A phenylalanine on a loop, just past the end of a helix, was the landmark of this site on the target, an AsnC family transcriptional regulator from Pseudomonadota. An 87-residue minibinder was varied against it, one swap at a time. All structures and binding effects described here were computed, and none was measured.

The target sequence, possibly a single domain of the protein: MTFIVMVELERERIDQLDAFRRIVRKEVQVQQCYYVTGEADFTLICTARNMADFEALTQRLFFENANVRRFRTSVVMDRAKVGLSVSTEEE

The starting binder: SDRQVVELRREVNPDPDDPAAAPHPLTVVLVLVDGALTIDMRLPESDGPYTDEQLAVIKDVRSEALAIGEAMLDGWKERARARAAAQ

A model of the two together, with the target as the first chain:
Amino acid sequence: MTFIVMVELERERIDQLDAFRRIVRKEVQVQQCYYVTGEADFTLICTARNMADFEALTQRLFFENANVRRFRTSVVMDRAKVGLSVSTEEE
Amino acid sequence: SDRQVVELRREVNPDPDDPAAAPHPLTVVLVLVDGALTIDMRLPESDGPYTDEQLAVIKDVRSEALAIGEAMLDGWKERARARAAAQ
């Protein structure tokens, strides 16, 4: 199963952003992590075997870290296209 | 057109040594729109790590929210099958 998770932190100083990145980098189930503009600070692409496995991941990422104010999970219905390629061709 | 919203709200004591402290909200909002489920959880404020007691409340709400989310998805799948069979 694939999950898109938007994360809002309580405290957003550089050291606290770096602390969150370190937590995320330890987790093999977090496939991608982006520092984004908008309401959320980070957007994660996570994988899990099932909902219970995802619940355990959220505990390690968010509940044992009191700096997470909010997270919003979208359960992915279909991975219609997956890729990160950006064209580097110039005129 | 197929939309459901469920809200869970609980309260957490921010100071385990002061039972008169104003509680902090813990909320989960589940939204289902045409089979697309989102689960939006807002955690209580804390200056340090959560206590075991606070974590137990957070975990209970998360488990309840997951059970509700699964039921919402199952209900949508049943309605989707019924619509397909009627066509």

In the starting model, the binder's Leu43, Leu55, Ile58, Lys59 and Arg62 gathered around that phenylalanine, target Phe63. The binder's third strand and the loop after it paired backbone to backbone with the target strand from Arg69 to Val75, while its helix lay against target Met51, Glu55 and Gln59. Each candidate was built from and compared with the incumbent, the best design so far.

The first candidate, L37M, changed a binder strand leucine that rested against target Val75 and hydrogen-bonded to its backbone. It ranked far lower, and the binder could no longer be placed reliably. The more flexible, unbranched methionine may have fitted this end of the strand less well.

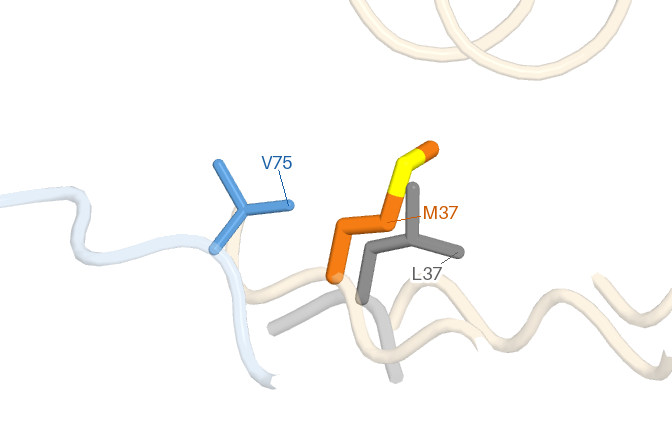
L37M beside target Val75, with the old side chain in gray, the new one in orange and the target in blue. The close-ups each come from a single predicted structure, whose polar contacts are dashed; some don't hold up in repeat predictions, and the text doesn't count them.

L43F replaced the binder loop leucine that touched target Phe63, Val68 and Arg69 and shared a backbone hydrogen bond with Arg69. The predicted effect was negative. The ring kept the Val68 and Arg69 interactions but met target Phe71 instead of Phe63, and binder Lys59 left target Gln59. The larger side chain probably could not take leucine's place beside Phe63.

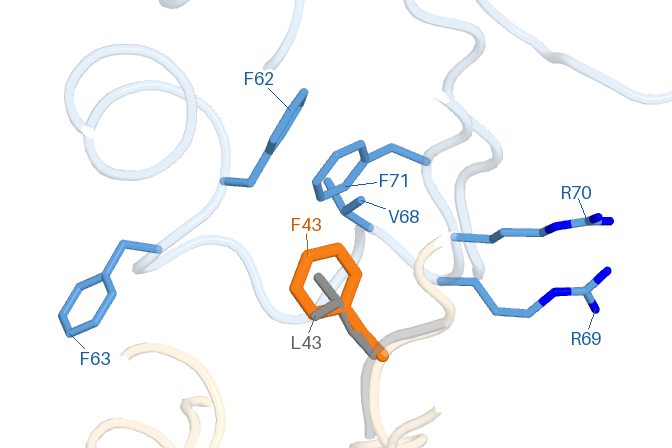
L43F among target Phe62, Phe63, Val68, Arg69, Arg70 and Phe71.

Binder Ile39, a strand residue hydrogen-bonded to the backbone of target Thr73, became arginine in I39R. This candidate was a much poorer predicted binder, with no dependable pose. Arginine can make the same backbone bond, so the trouble presumably lay in trading a compact, strand-favoring side chain for a long, charged one.

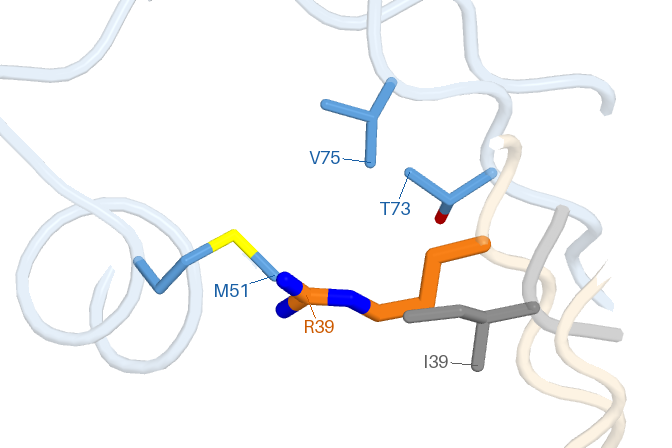
I39R laid onto the earlier design's pose, near target Met51, Thr73 and Val75.

L55F put a ring on the binder helix where leucine had leaned on target Phe63. The swap was expected to hurt badly. No trustworthy complex emerged, so crowding around Phe63 was only a guess at the cause.

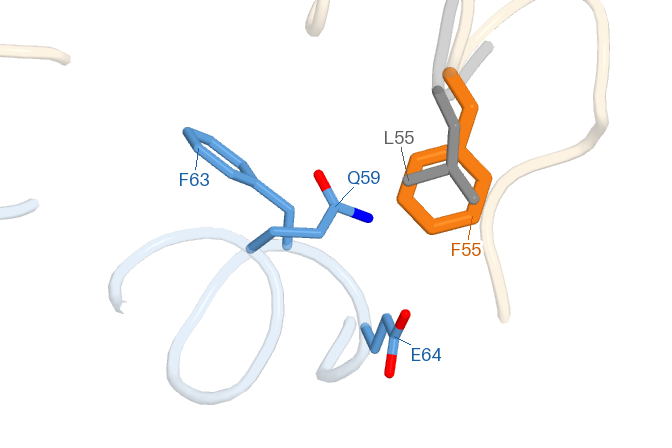
L55F with target Gln59, Phe63 and Glu64.

L37I tried an isomer of the binder leucine that paired with and touched target Val75. The predicted effect was strongly negative, and the binding arrangement became uncertain. Since isoleucine matches leucine in size and hydrophobicity, the position of the branch seemed to matter.

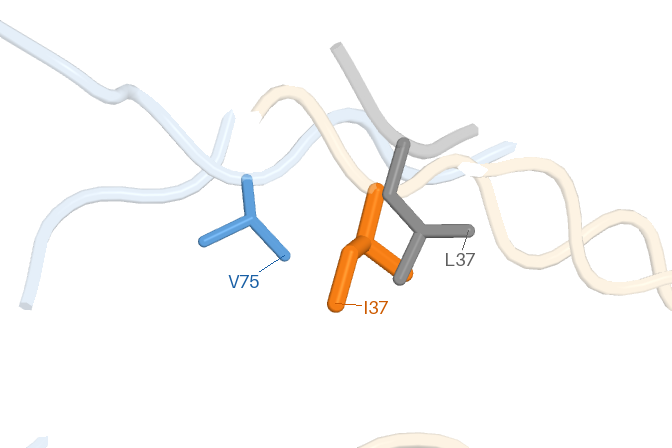
L37I next to target Val75.

In S46Q, a binder loop serine that only grazed target Arg11 became glutamine. The candidate ranked lower. The new side chain brushed target Glu10 and Ala66, while binder Arg62 gained a salt bridge to target Glu55 and a hydrogen bond to target Gln59. These contacts did not explain the decline.

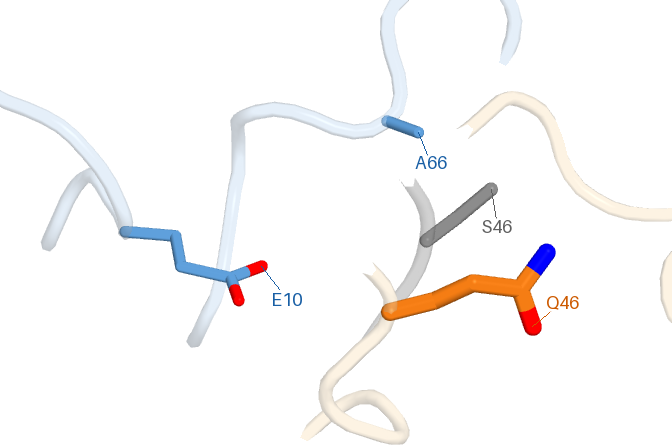
S46Q near target Glu10 and Ala66.

I39K placed lysine at the binder position whose backbone paired with target Thr73. It was predicted to be very harmful and left no credible pose. As with arginine, a flexible, positively charged side chain may have been a poor substitute for a nonpolar, beta-branched one in this strand.

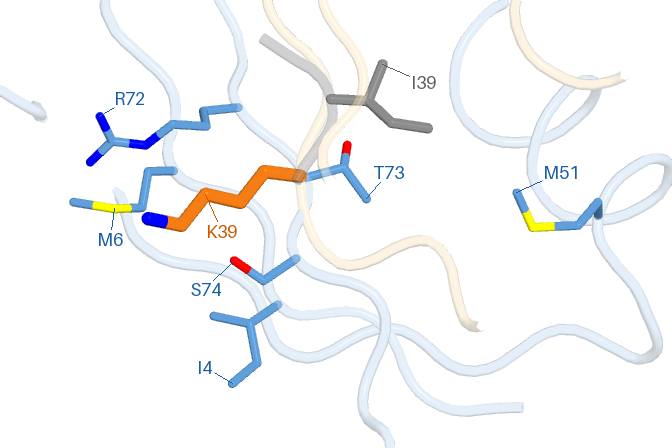
I39K laid onto the earlier design's pose, with target Ile4, Met6, Met51 and Arg72 through Ser74.

L37F brought an aromatic side chain to the binder's contact with target Val75. This candidate ranked far below the incumbent, and its position on the target was unresolved. Added hydrophobic bulk apparently could not stand in for leucine's shape.

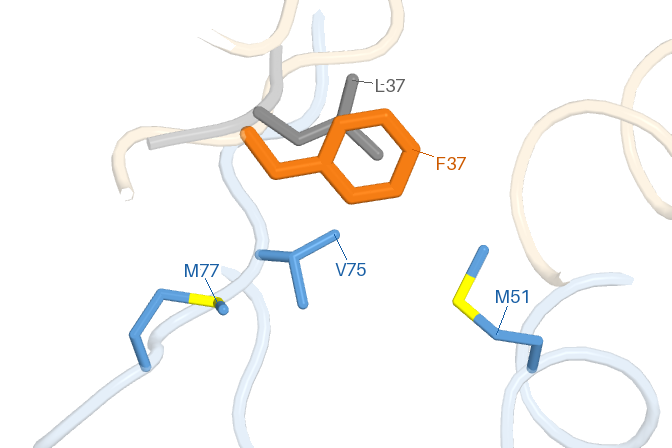
L37F with target Met51, Val75 and Met77.

T38P altered the binder strand threonine that lay against target Ser74. The result was a far poorer predicted binder that lacked a convincing pose. Proline has no backbone amide hydrogen and restricts the chain's geometry, so it likely distorted the strand between binder Leu37 and Ile39, both paired with the target.

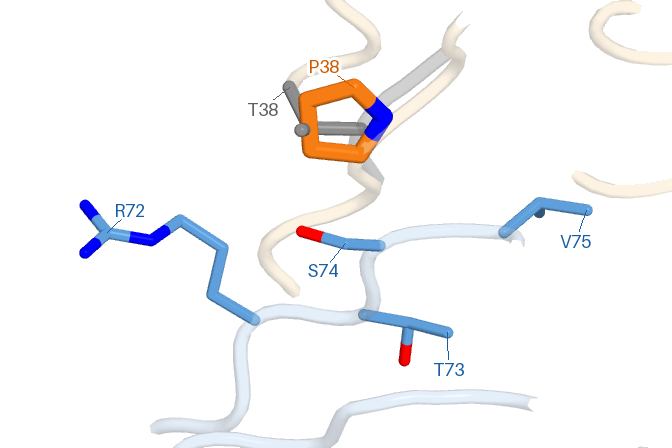
T38P laid onto the earlier design's pose, alongside target Arg72 through Val75.

V61A trimmed a binder helix valine that had no consistent contact with the target. The candidate ranked far higher and became the incumbent. Alanine made no steady contact either, but neighboring binder Arg62 gained a salt bridge with target Glu55. Binder Ser63 lost its hydrogen bond to that glutamate, and binder Glu70 left target Met51. The benefit was presumably indirect, perhaps because a smaller side chain let the helix settle differently.

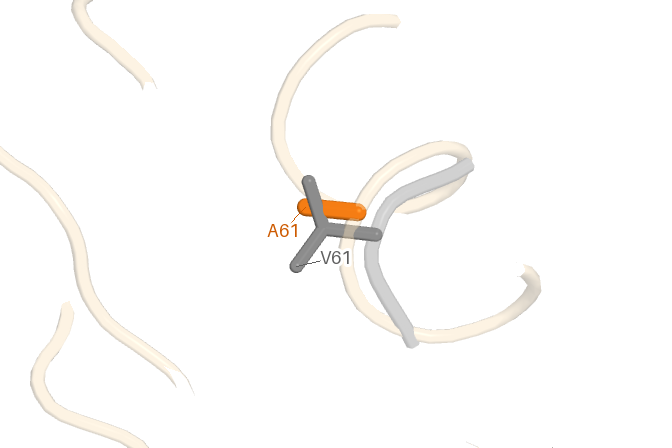
V61A on the binder, with no target residue close enough to be drawn.

With Ala61 carried forward, D40Y replaced the binder aspartate that formed a salt bridge with target Arg70 and touched target Arg72. The predicted effect was large and negative, and no reliable complex remained. Tyrosine removed a negative charge beside these arginines, which was the likely cost.

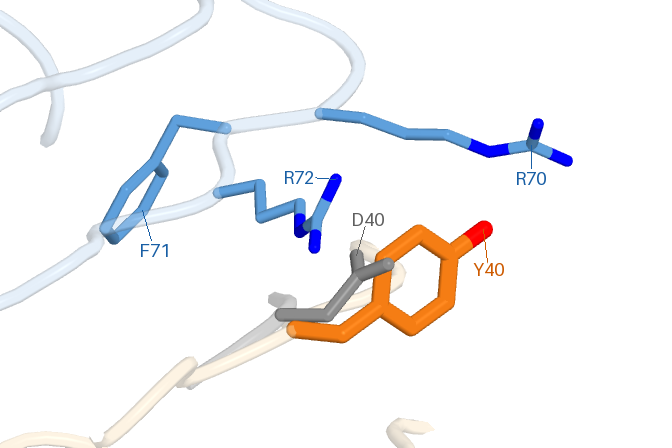
D40Y by target Arg70, Phe71 and Arg72.

M41F changed the binder strand methionine that, in the incumbent, contacted target Phe63 and Phe71 and hydrogen-bonded to the Phe71 backbone. It was expected to hurt greatly. The ring kept all of these interactions, but binder Leu55 and Lys59 lost target Phe63, and binder Arg62 shifted from target Phe71 toward Gln59. A rigid ring may have displaced the helix from this aromatic patch.

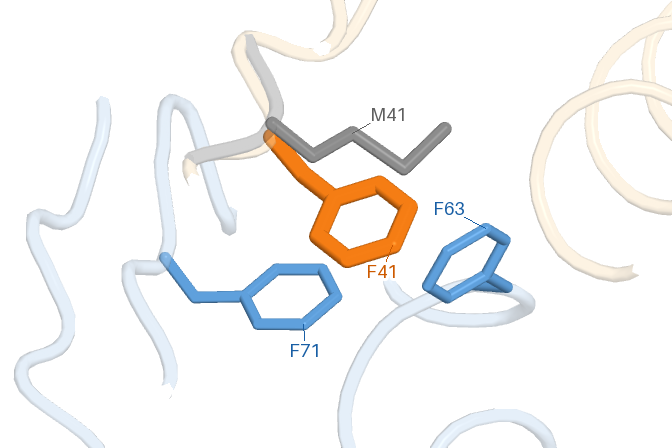
M41F with target Phe63 and Phe71.

Binder Tyr50, which reached from a loop to target Ala66, was shortened by Y50T. This candidate ranked much lower. Threonine found no lasting target contact, and despite some gains along the strand, binder Met41 and Leu43 both came away from target Phe63. The tyrosine may therefore have braced the surrounding hydrophobic cluster as well.

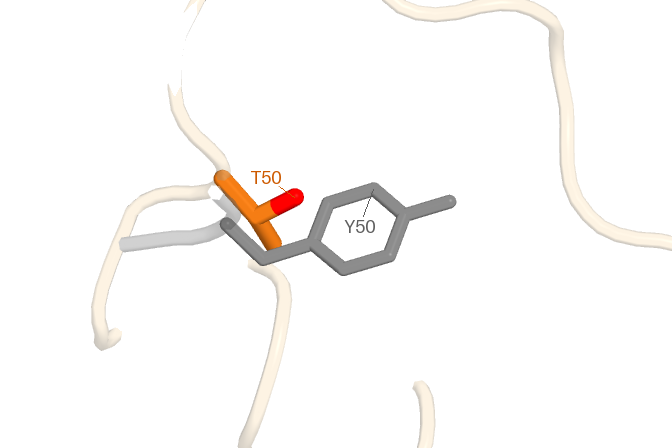
Y50T with the old binder laid onto the new pose and no target residue close enough to be drawn.

L37A cut back the binder leucine whose only steady link to the target in the incumbent was its backbone hydrogen bond with Val75. The swap was predicted to be severely harmful, and the binder's placement became doubtful. With methionine, isoleucine, phenylalanine and alanine all faring poorly, leucine's particular shape appeared important, possibly for the binder's own fold too.

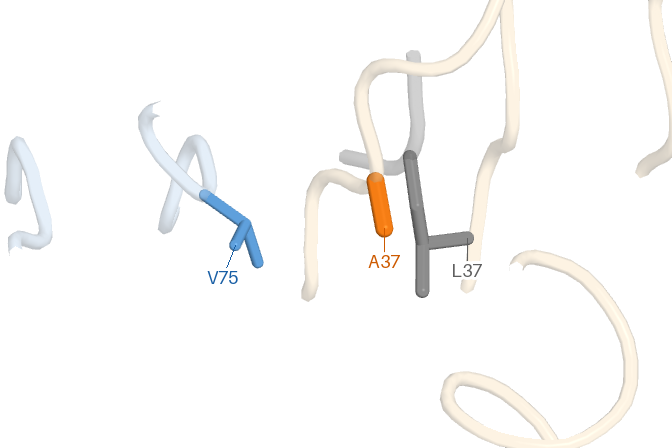
L37A beside target Val75.

M41I introduced a beta-branched residue where the binder methionine met target Phe63 and Phe71. It made a much poorer predicted binder. Isoleucine held on to Phe71 and the backbone bond but no longer touched Phe63, which binder Leu43 also lost. Taken with M41F, this suggested that methionine's reach and flexibility let it meet both rings without unsettling its neighbors.

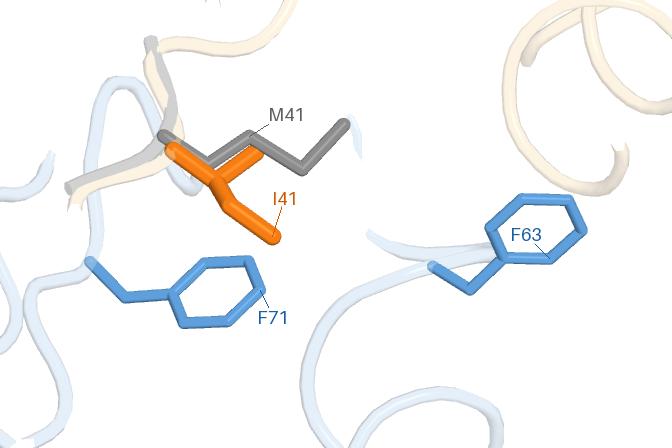
M41I with target Phe63 and Phe71.

R62N exchanged the binder helix arginine that lay against target Glu55, Phe63 and Phe71 and formed a salt bridge with Glu55. The predicted effect was positive, and this candidate became the incumbent. Asparagine gave up the salt bridge, stayed against Phe63 and hydrogen-bonded to target Thr58. Binder Ser63 regained its bond to target Glu55, and binder Leu37 and Leu66 picked up contacts with target Val75 and Phe54, respectively, although binder Lys59 left Phe63. The shorter polar side chain may have let the two helices fit together better.

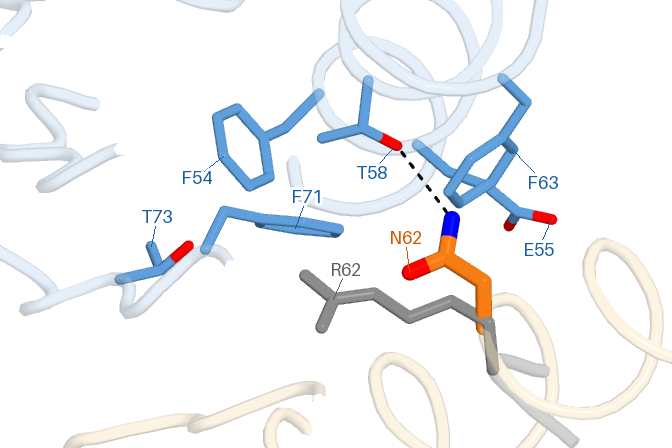
R62N among target Phe54, Glu55, Thr58, Phe63, Phe71 and Thr73.

The best design overall carried V61A/R62N. It ranked far higher than the start, and its interface was predicted with confidence.

Its sequence: SDRQVVELRREVNPDPDDPAAAPHPLTVVLVLVDGALTIDMRLPESDGPYTDEQLAVIKDANSEALAIGEAMLDGWKERARARAAAQ

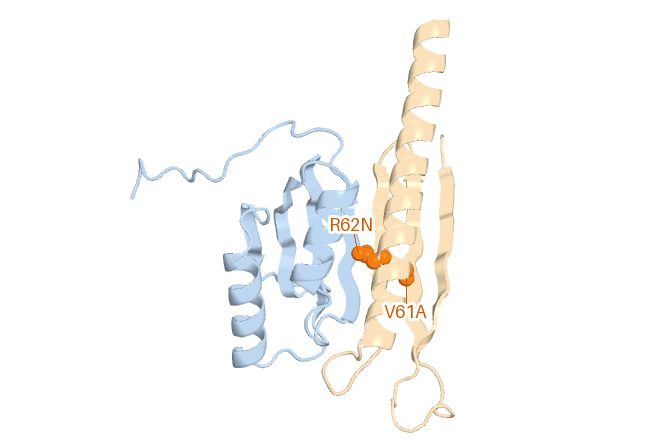
The whole final complex, with the target in pale blue, the binder in pale orange and the side chains changed by V61A/R62N as orange spheres.

For this target, the predictions favored a binder that paired its backbone with target Val75, Thr73, Phe71 and Arg69 through Leu37, Ile39, Met41 and Leu43, respectively. Along that binder strand they preferred leucine at 37, nonpolar isoleucine at 39 and an acidic residue at 40, facing target Arg70. Around target Phe63 they favored flexible methionine at binder position 41 and leucines at 43 and 55, with binder Tyr50 nearby on target Ala66. In the binder helix they preferred small alanine at 61 and short, polar asparagine at 62, within reach of target Thr58.

The predictions argued against aromatic rings at binder positions 37, 40, 41, 43 and 55, positive charge at 39, proline at 38, glutamine at 46 and threonine at 50. Even swaps as conservative as L37I and M41I were expected to hurt greatly, so the shape of each hydrophobic side chain seemed to count as well as its chemistry.